Researcher: The target is a flavodoxin-like domain-containing protein from Actinomycetota.

Target sequence: MRVLIVVESLFGNTHVIAQVVADRLREDGVEVELVDAASATPHLDDADLVLAGAPTHNLGLPTGTSRASAVHRGAHPVSSGLREWIGTLGASSTPVVTFATKVQGRFSGSASKAAVTMLRRRGLSARQGTDFVVAGTTGPLTDGETDRARRWAGTLQG

Starting minibinder: MEIIEKKLSGKIIEKFIEYLRSFPEESARDLAKQLEKLDGYVSLEYDSEDKYLFIKNLDPDSDYELFIDLDELTEEEINEIIKILMQ

A model of the two together, with the target as the first chain:
Amino acid sequence: MRVLIVVESLFGNTHVIAQVVADRLREDGVEVELVDAASATPHLDDADLVLAGAPTHNLGLPTGTSRASAVHRGAHPVSSGLREWIGTLGASSTPVVTFATKVQGRFSGSASKAAVTMLRRRGLSARQGTDFVVAGTTGPLTDGETDRARRWAGTLQG
Amino acid sequence: MEIIEKKLSGKIIEKFIEYLRSFPEESARDLAKQLEKLDGYVSLEYDSEDKYLFIKNLDPDSDYELFIDLDELTEEEINEIIKILMQ
């Protein structure tokens, strides 16, 4: 089984989740490629499963404007991310499962749910996986979320 | 899922913001700030199964869109939001 993980992360929290998931899958004998969304190619066919992850900005996927705002708060500069990568995708039967980091609460939004919507509109097979809680916009991940990410990764070989 | 095109007037937006003030969460105030930027003709997409609202500005020069996750809301709270937006 080959898994491709495409992740956008501005303050590192979503990357931590992606790395934990990759490590657990590799421990289980899965071949895993983890790439930044800004560098990812539009080709999904070499993978049996794609995991697509992003932080939640303005209740959905990051935009150029929200990334610029994050840079003012200390994030590493990036020009594109998961939204833009999804826009490059062509036809594929490879299933995509989304995940995100988000703050807890009503109206907090979900980049993973927004990503599923975009993927399905492009004709891709997508479902929402799970979201992981950060204490605030810059983090940190709340206690237990990396353990939850490991457990979630263990469910993906089904 | 329902998709409807309409103008969201300043009065509709202000009423939605006022309703959001009744919620204790900071995310409700964050959503209110995003709504202040919304103006004009929009596509409103409501999906009752996946529990979200998606609002996209129909001006081709705008990239404004707003995704509202409804998962943690009660049916009554969702119905009130829809009622406000459909005025």

Modeller: All the structures and outcomes here are computed predictions, and none is a laboratory measurement.

Researcher: The binder's Glu45, on strand 2, forms a salt bridge with the target's Arg121. What does Glu45Tyr do?

Modeller: It comes out behind the starting design, our reference, in the prediction. Tyrosine only grazes Arg121, and losing the charge pairing is the likely cost.

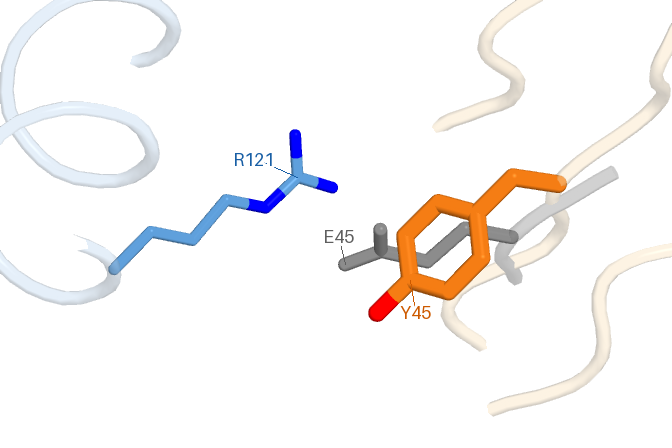
Glu45Tyr beside the target's Arg121, with the old side chain gray, the new one orange and target residues blue. Here and below, any dashes link polar atoms that lie close in one sampled model; the text follows the consensus of the predictions, so the two can differ.

Researcher: What about Glu25Gln with Phe54Tyr? The binder's loop residue Glu25 touches the target's Gly105 and pairs with Arg106, while Phe54, on strand 3, rests against Arg121.

Modeller: Together they give a predicted loss. Tyr54 still meets Arg121, and Gln25 lies against Arg106 and Phe107 without a salt bridge. The missing charge may matter, but the two substitutions cannot be separated.

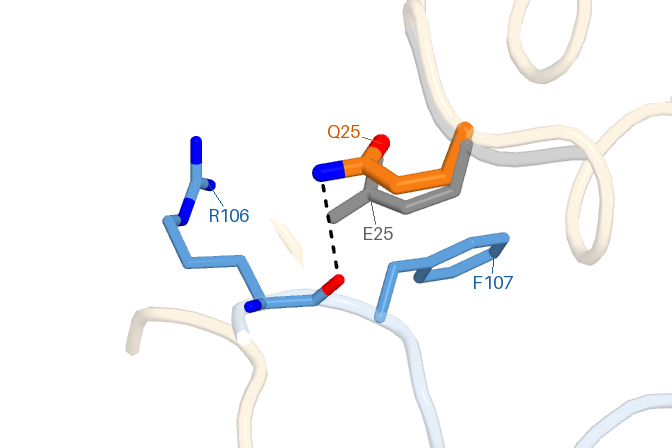
Glu25Gln near the target's Arg106 and Phe107, with the old binder overlaid on the new pose.

Researcher: The binder's Asp50, in a loop, has a backbone hydrogen bond to the target's Lys113 and a salt bridge with Arg120. How does Asp50Tyr fare?

Modeller: The prediction is about level. Tyrosine keeps the backbone bond, leans on the target's Arg127 and Gln128, and hydrogen-bonds to the Gln128 backbone, perhaps offsetting the lost bridge.

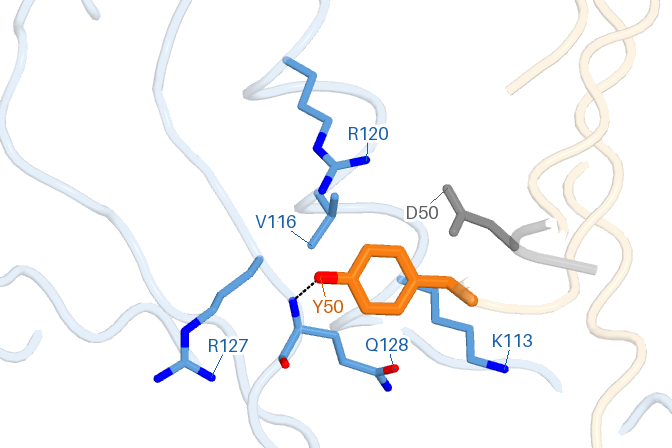
Asp50Tyr with the target's Lys113, Val116, Arg120, Arg127 and Gln128.

Researcher: And Phe54Ile, replacing the binder's ring against the target's Arg121?

Modeller: There is no real predicted change. Isoleucine hardly reaches Arg121, which suggests the ring's contact contributes little.

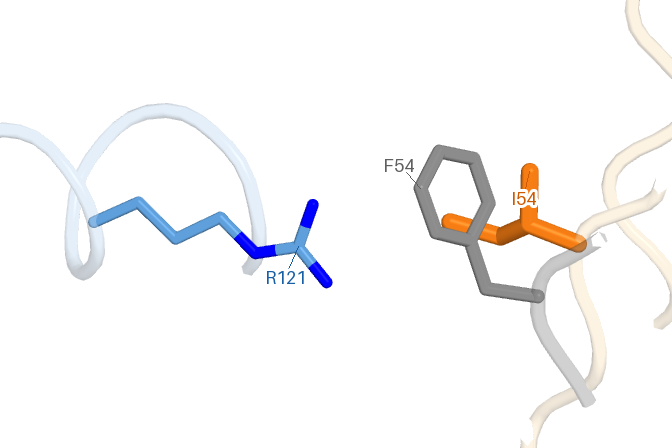
Phe54Ile beside the target's Arg121.

Researcher: Take Tyr52Met with Glu77Arg. The binder's Tyr52, on strand 3, lies against the target's Lys113, and Glu77, on helix 3, pairs with Arg106.

Modeller: That variant falls far behind in the prediction. Met52 still touches Lys113, but Arg77 finds no stable partner. Reversing a charge that faced an arginine is a plausible cause, though methionine may share the blame.

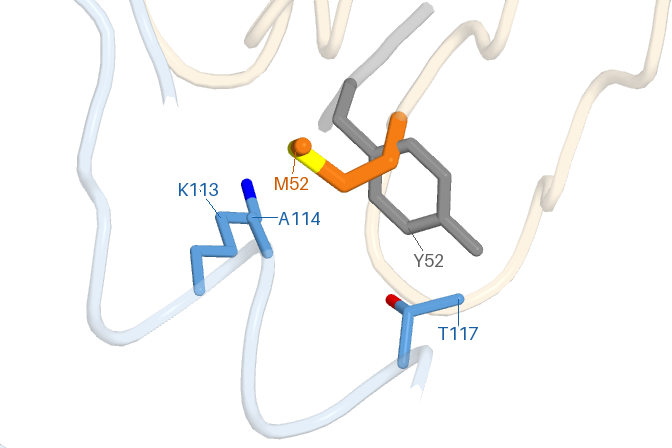
Tyr52Met with the target's Lys113, Ala114 and Thr117.

Researcher: On helix 2, the binder's Gln34 touches the target's Asn58. What happens with Gln34Met?

Modeller: It brings a large predicted gain and becomes the reference. Methionine covers both Asn58 and Leu59, and its flexible, nonpolar chain probably suits the leucine better than an amide does. The binder's Asp63 also gains hydrogen bonds to the target's Thr63 and Gly64 backbone.

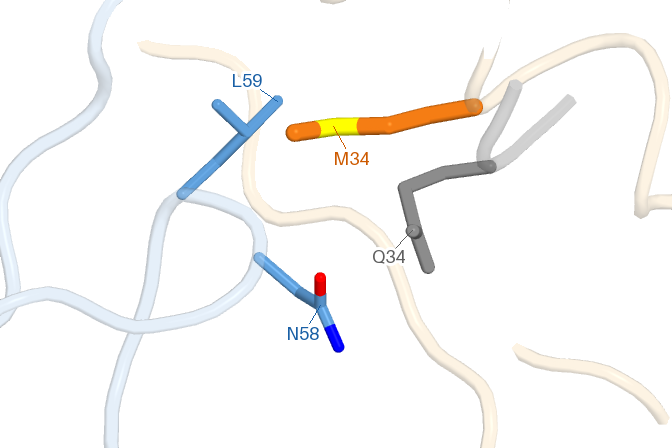
Gln34Met with the target's Asn58 and Leu59.

Researcher: With the binder's Met34 on the target's Asn58 and Leu59, how does Met34Asn compare?

Modeller: It comes out behind in the prediction. Asparagine only brushes Asn58, and the binder's Asp63 loses hydrogen bonds. Both amides trail methionine, pointing to a need for nonpolar reach toward Leu59.

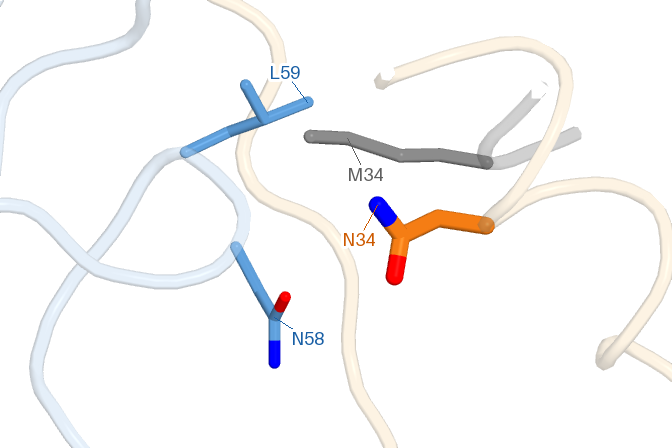
Met34Asn with the target's Asn58 and Leu59.

Researcher: What of Asp50Glu, where the binder's aspartate bonds to the target's Lys113 through its backbone and pairs with Arg120?

Modeller: The predicted result is essentially unchanged. Glutamate keeps both interactions, so the loop seems to accommodate the extra carbon.

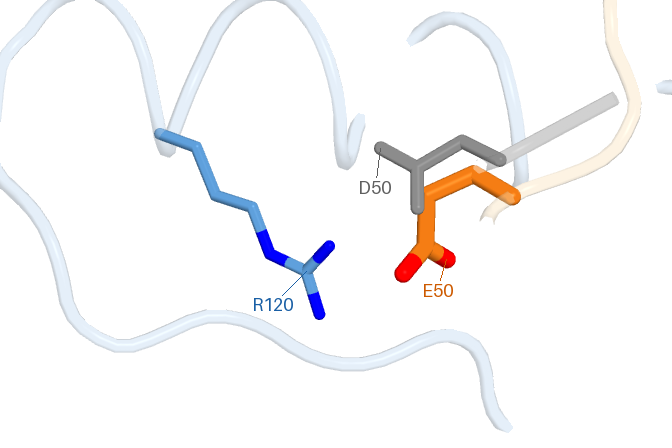
Asp50Glu beside the target's Arg120.

Researcher: The binder's loop residue Asp63 hydrogen-bonds to the target's Thr63 and Thr65, and to the backbone of Gly64 and Thr65. How does Asp63Glu do?

Modeller: This is a predicted loss. Glutamate makes no lasting target contact despite having the same charge. Hydrogen bonds depend on distance and angle, so the longer chain probably misplaces the carboxylate.

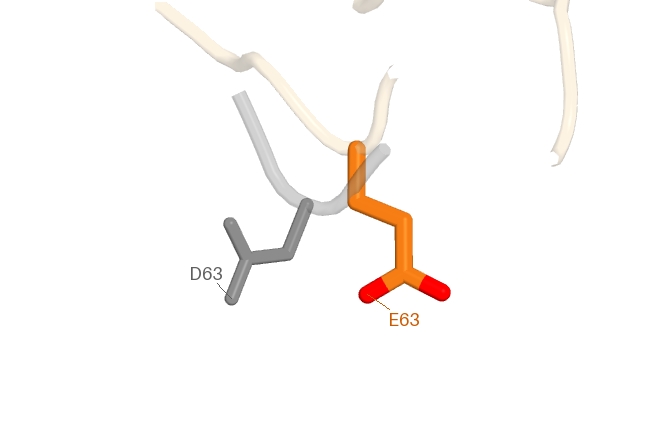
Asp63Glu, with the old binder overlaid on the new pose and no target residue near enough to draw.

Researcher: The binder's Ile12, on helix 1, has no consistent contact with the target. What about Ile12Thr?

Modeller: It comes out ahead in the prediction and is carried into the reference. Threonine has no consistent target contact either, so the contacts do not explain the gain.

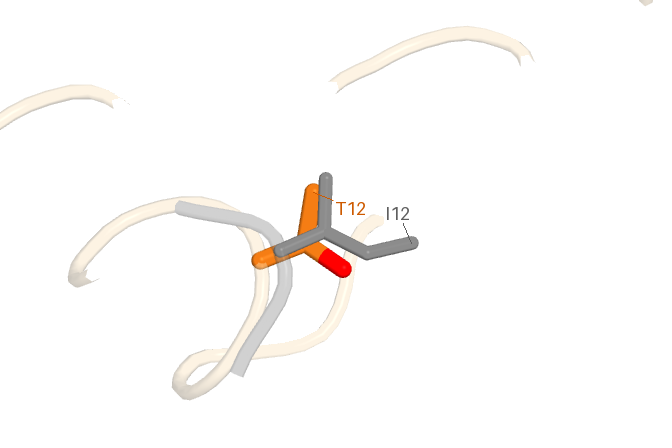
Ile12Thr, with no target residue near enough to draw.

Researcher: On strand 4, the binder's Ile68 just grazes the target's Leu59 and Phe107. What does Ile68Arg give?

Modeller: A large predicted loss. Arginine does press against both residues, but it puts a charge beside nonpolar side chains, which is probably costly. The binder's Asp63 also loses bonds to the target's backbone.

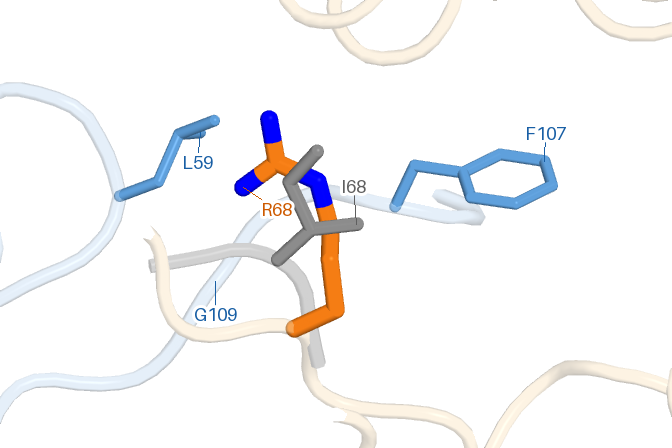
Ile68Arg with the target's Leu59, Phe107 and Gly109.

Researcher: Its neighbor in the binder, Asp69, touches the target's Gly109 and forms a salt bridge with Lys113. And Asp69Tyr?

Modeller: The prediction puts it far behind. Tyrosine lies against Lys113 and hydrogen-bonds to the target's Thr117 and the backbone of Lys113 and Ala114. These apparently cannot make up for the salt bridge and for contacts the binder loses at Arg106.

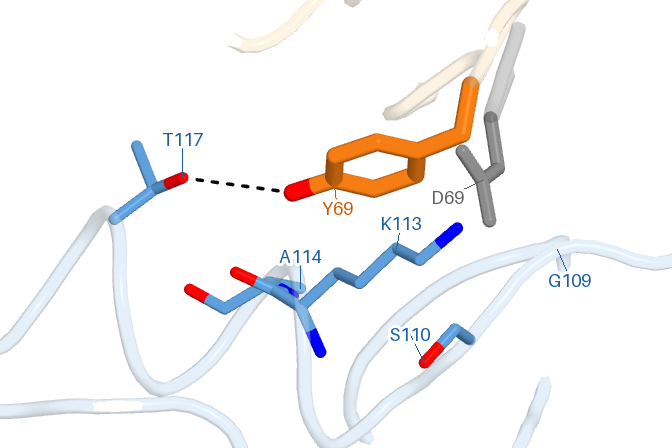
Asp69Tyr with the target's Gly109, Ser110, Lys113, Ala114 and Thr117.

Researcher: The binder's Ser27, on helix 2, hydrogen-bonds to the backbone of the target's Arg106 and touches Ser108. How does Ser27Ile fare?

Modeller: The predicted loss is large. Isoleucine contacts the target's Leu59, Phe107 and Ser108, but the hydrogen bond is gone. A small hydroxyl-bearing residue probably fits this loop better than a bulky, branched one.

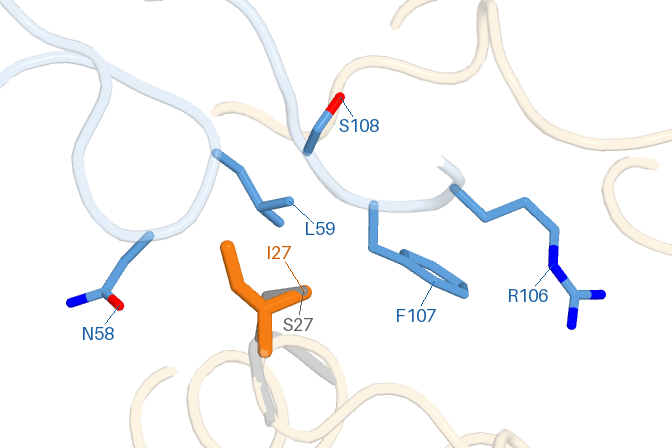
Ser27Ile with the target's Asn58, Leu59, Arg106, Phe107 and Ser108, with the old binder overlaid on the new pose.

Researcher: What about Phe67Asn? The binder's ring, on strand 4, sits against the target's Lys113 and Ala114.

Modeller: It lands far behind the reference in the prediction. Asparagine retains only Ala114. The broad ring likely shields the alanine and the lysine's hydrocarbon stem in a way a small amide cannot.

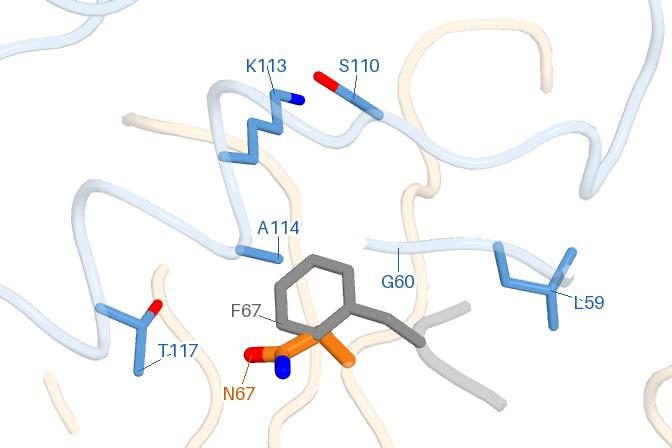
Phe67Asn with the target's Leu59, Gly60, Ser110, Lys113, Ala114 and Thr117.

Researcher: Consider Phe23Gln with Leu31Phe. The binder's loop residue Phe23 rests on the target's Arg106 and Phe107, and Leu31, on helix 2, touches Phe107.

Modeller: The pair produces a large predicted loss. Gln23 scarcely meets either residue, while Phe31 contacts the target's Leu59 and Phe107. Removing one ring may uncover Phe107, or adding the other may crowd it; this variant cannot distinguish them.

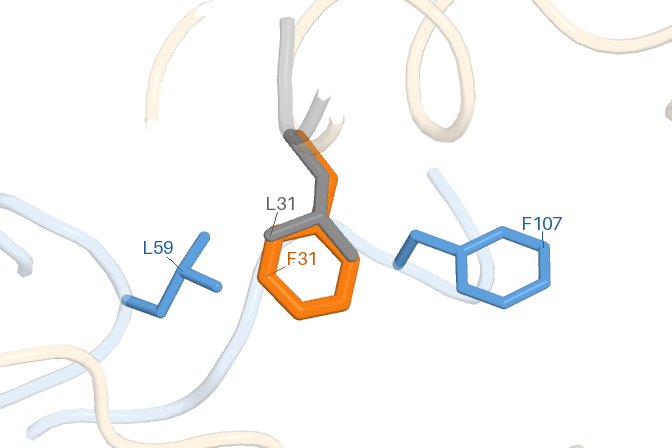
Leu31Phe with the target's Leu59 and Phe107.

Researcher: In the current reference, the binder's Asp50 shows only its backbone bond to the target's Lys113. What does Asp50Thr do?

Modeller: It comes out far behind in the prediction. That bond survives, though the one from the binder's Lys51 backbone to Lys113 disappears. Tyrosine was tolerated in an earlier reference, so lost charge alone is an unlikely explanation. Threonine's branching next to the backbone may distort the loop.

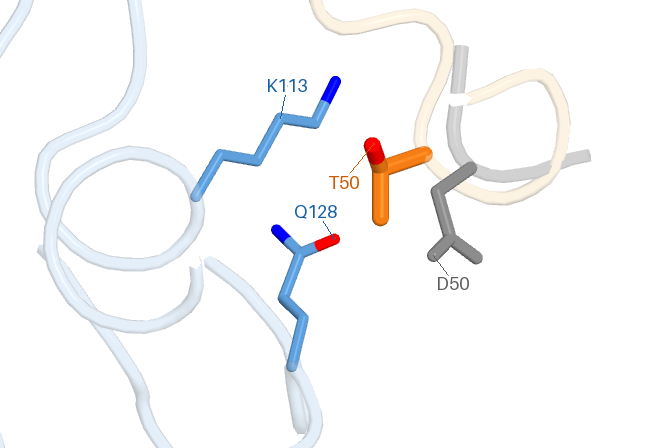
Asp50Thr with the target's Lys113 and Gln128, with the old binder overlaid on the new pose.

Researcher: And Glu25Asp with Ile68Leu? The binder's Glu25 lies against the target's Arg106 in a salt bridge, and Ile68 skims Leu59 and Phe107.

Modeller: This is a predicted gain, and both substitutions are kept. Asp25 preserves the bridge, Leu68 settles against Leu59, and the binder's Ser27 adds a hydrogen bond to the Phe107 backbone. Keeping each residue's chemistry while adjusting its shape may improve the fit, but neither substitution can be credited alone.

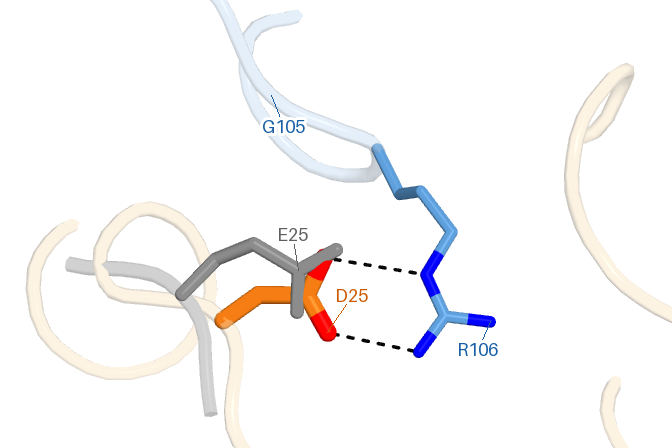
Glu25Asp with the target's Gly105 and Arg106.

Researcher: Which design is best overall?

Modeller: The one carrying Ile12Thr, Glu25Asp, Gln34Met and Ile68Leu. It comes out far ahead of the start in the prediction, with a confidently modelled interface.

Final sequence: MEIIEKKLSGKTIEKFIEYLRSFPDESARDLAKMLEKLDGYVSLEYDSEDKYLFIKNLDPDSDYELFLDLDELTEEEINEIIKILMQ

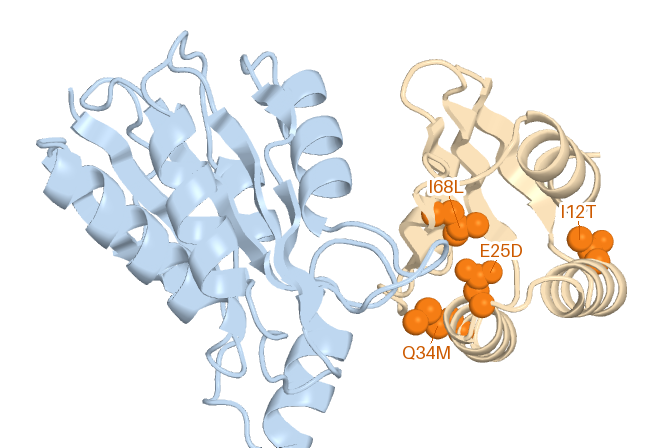
The whole final complex, with the target pale blue, the binder pale orange and side chains that differ from the start as orange spheres.

Researcher: What does this target want from a binder?

Modeller: The predictions favor nonpolar cover over two neighboring loops. The binder's Leu20, Phe23, Ala28, Leu31 and Leu73 surround the target's Phe107, while Met34, Leu66 and Leu68 cover Leu59. The binder's Phe67 adds a ring against the target's Lys113 and Ala114.

They also favor acids facing the target's positive residues: the binder's Asp25 and Glu77 at Arg106, Asp69 and Asp71 at Lys113, Glu45 at Arg121, and Glu65 at Arg83. Short polar side chains suit the target's loop backbone, with the binder's Ser27 bonding at Arg106 and Phe107, and Asp63 at Gly64 and Thr65.

On the binder, the predictions argue against amides at 34 or 67, arginine at 68, threonine at 50, larger residues at 27 or 63, and tyrosine replacing the acids at 45 or 69. Several of those variants add contacts and still fall behind, so matching charge, shape and hydrogen-bond geometry appears to count for more than touching more of the target.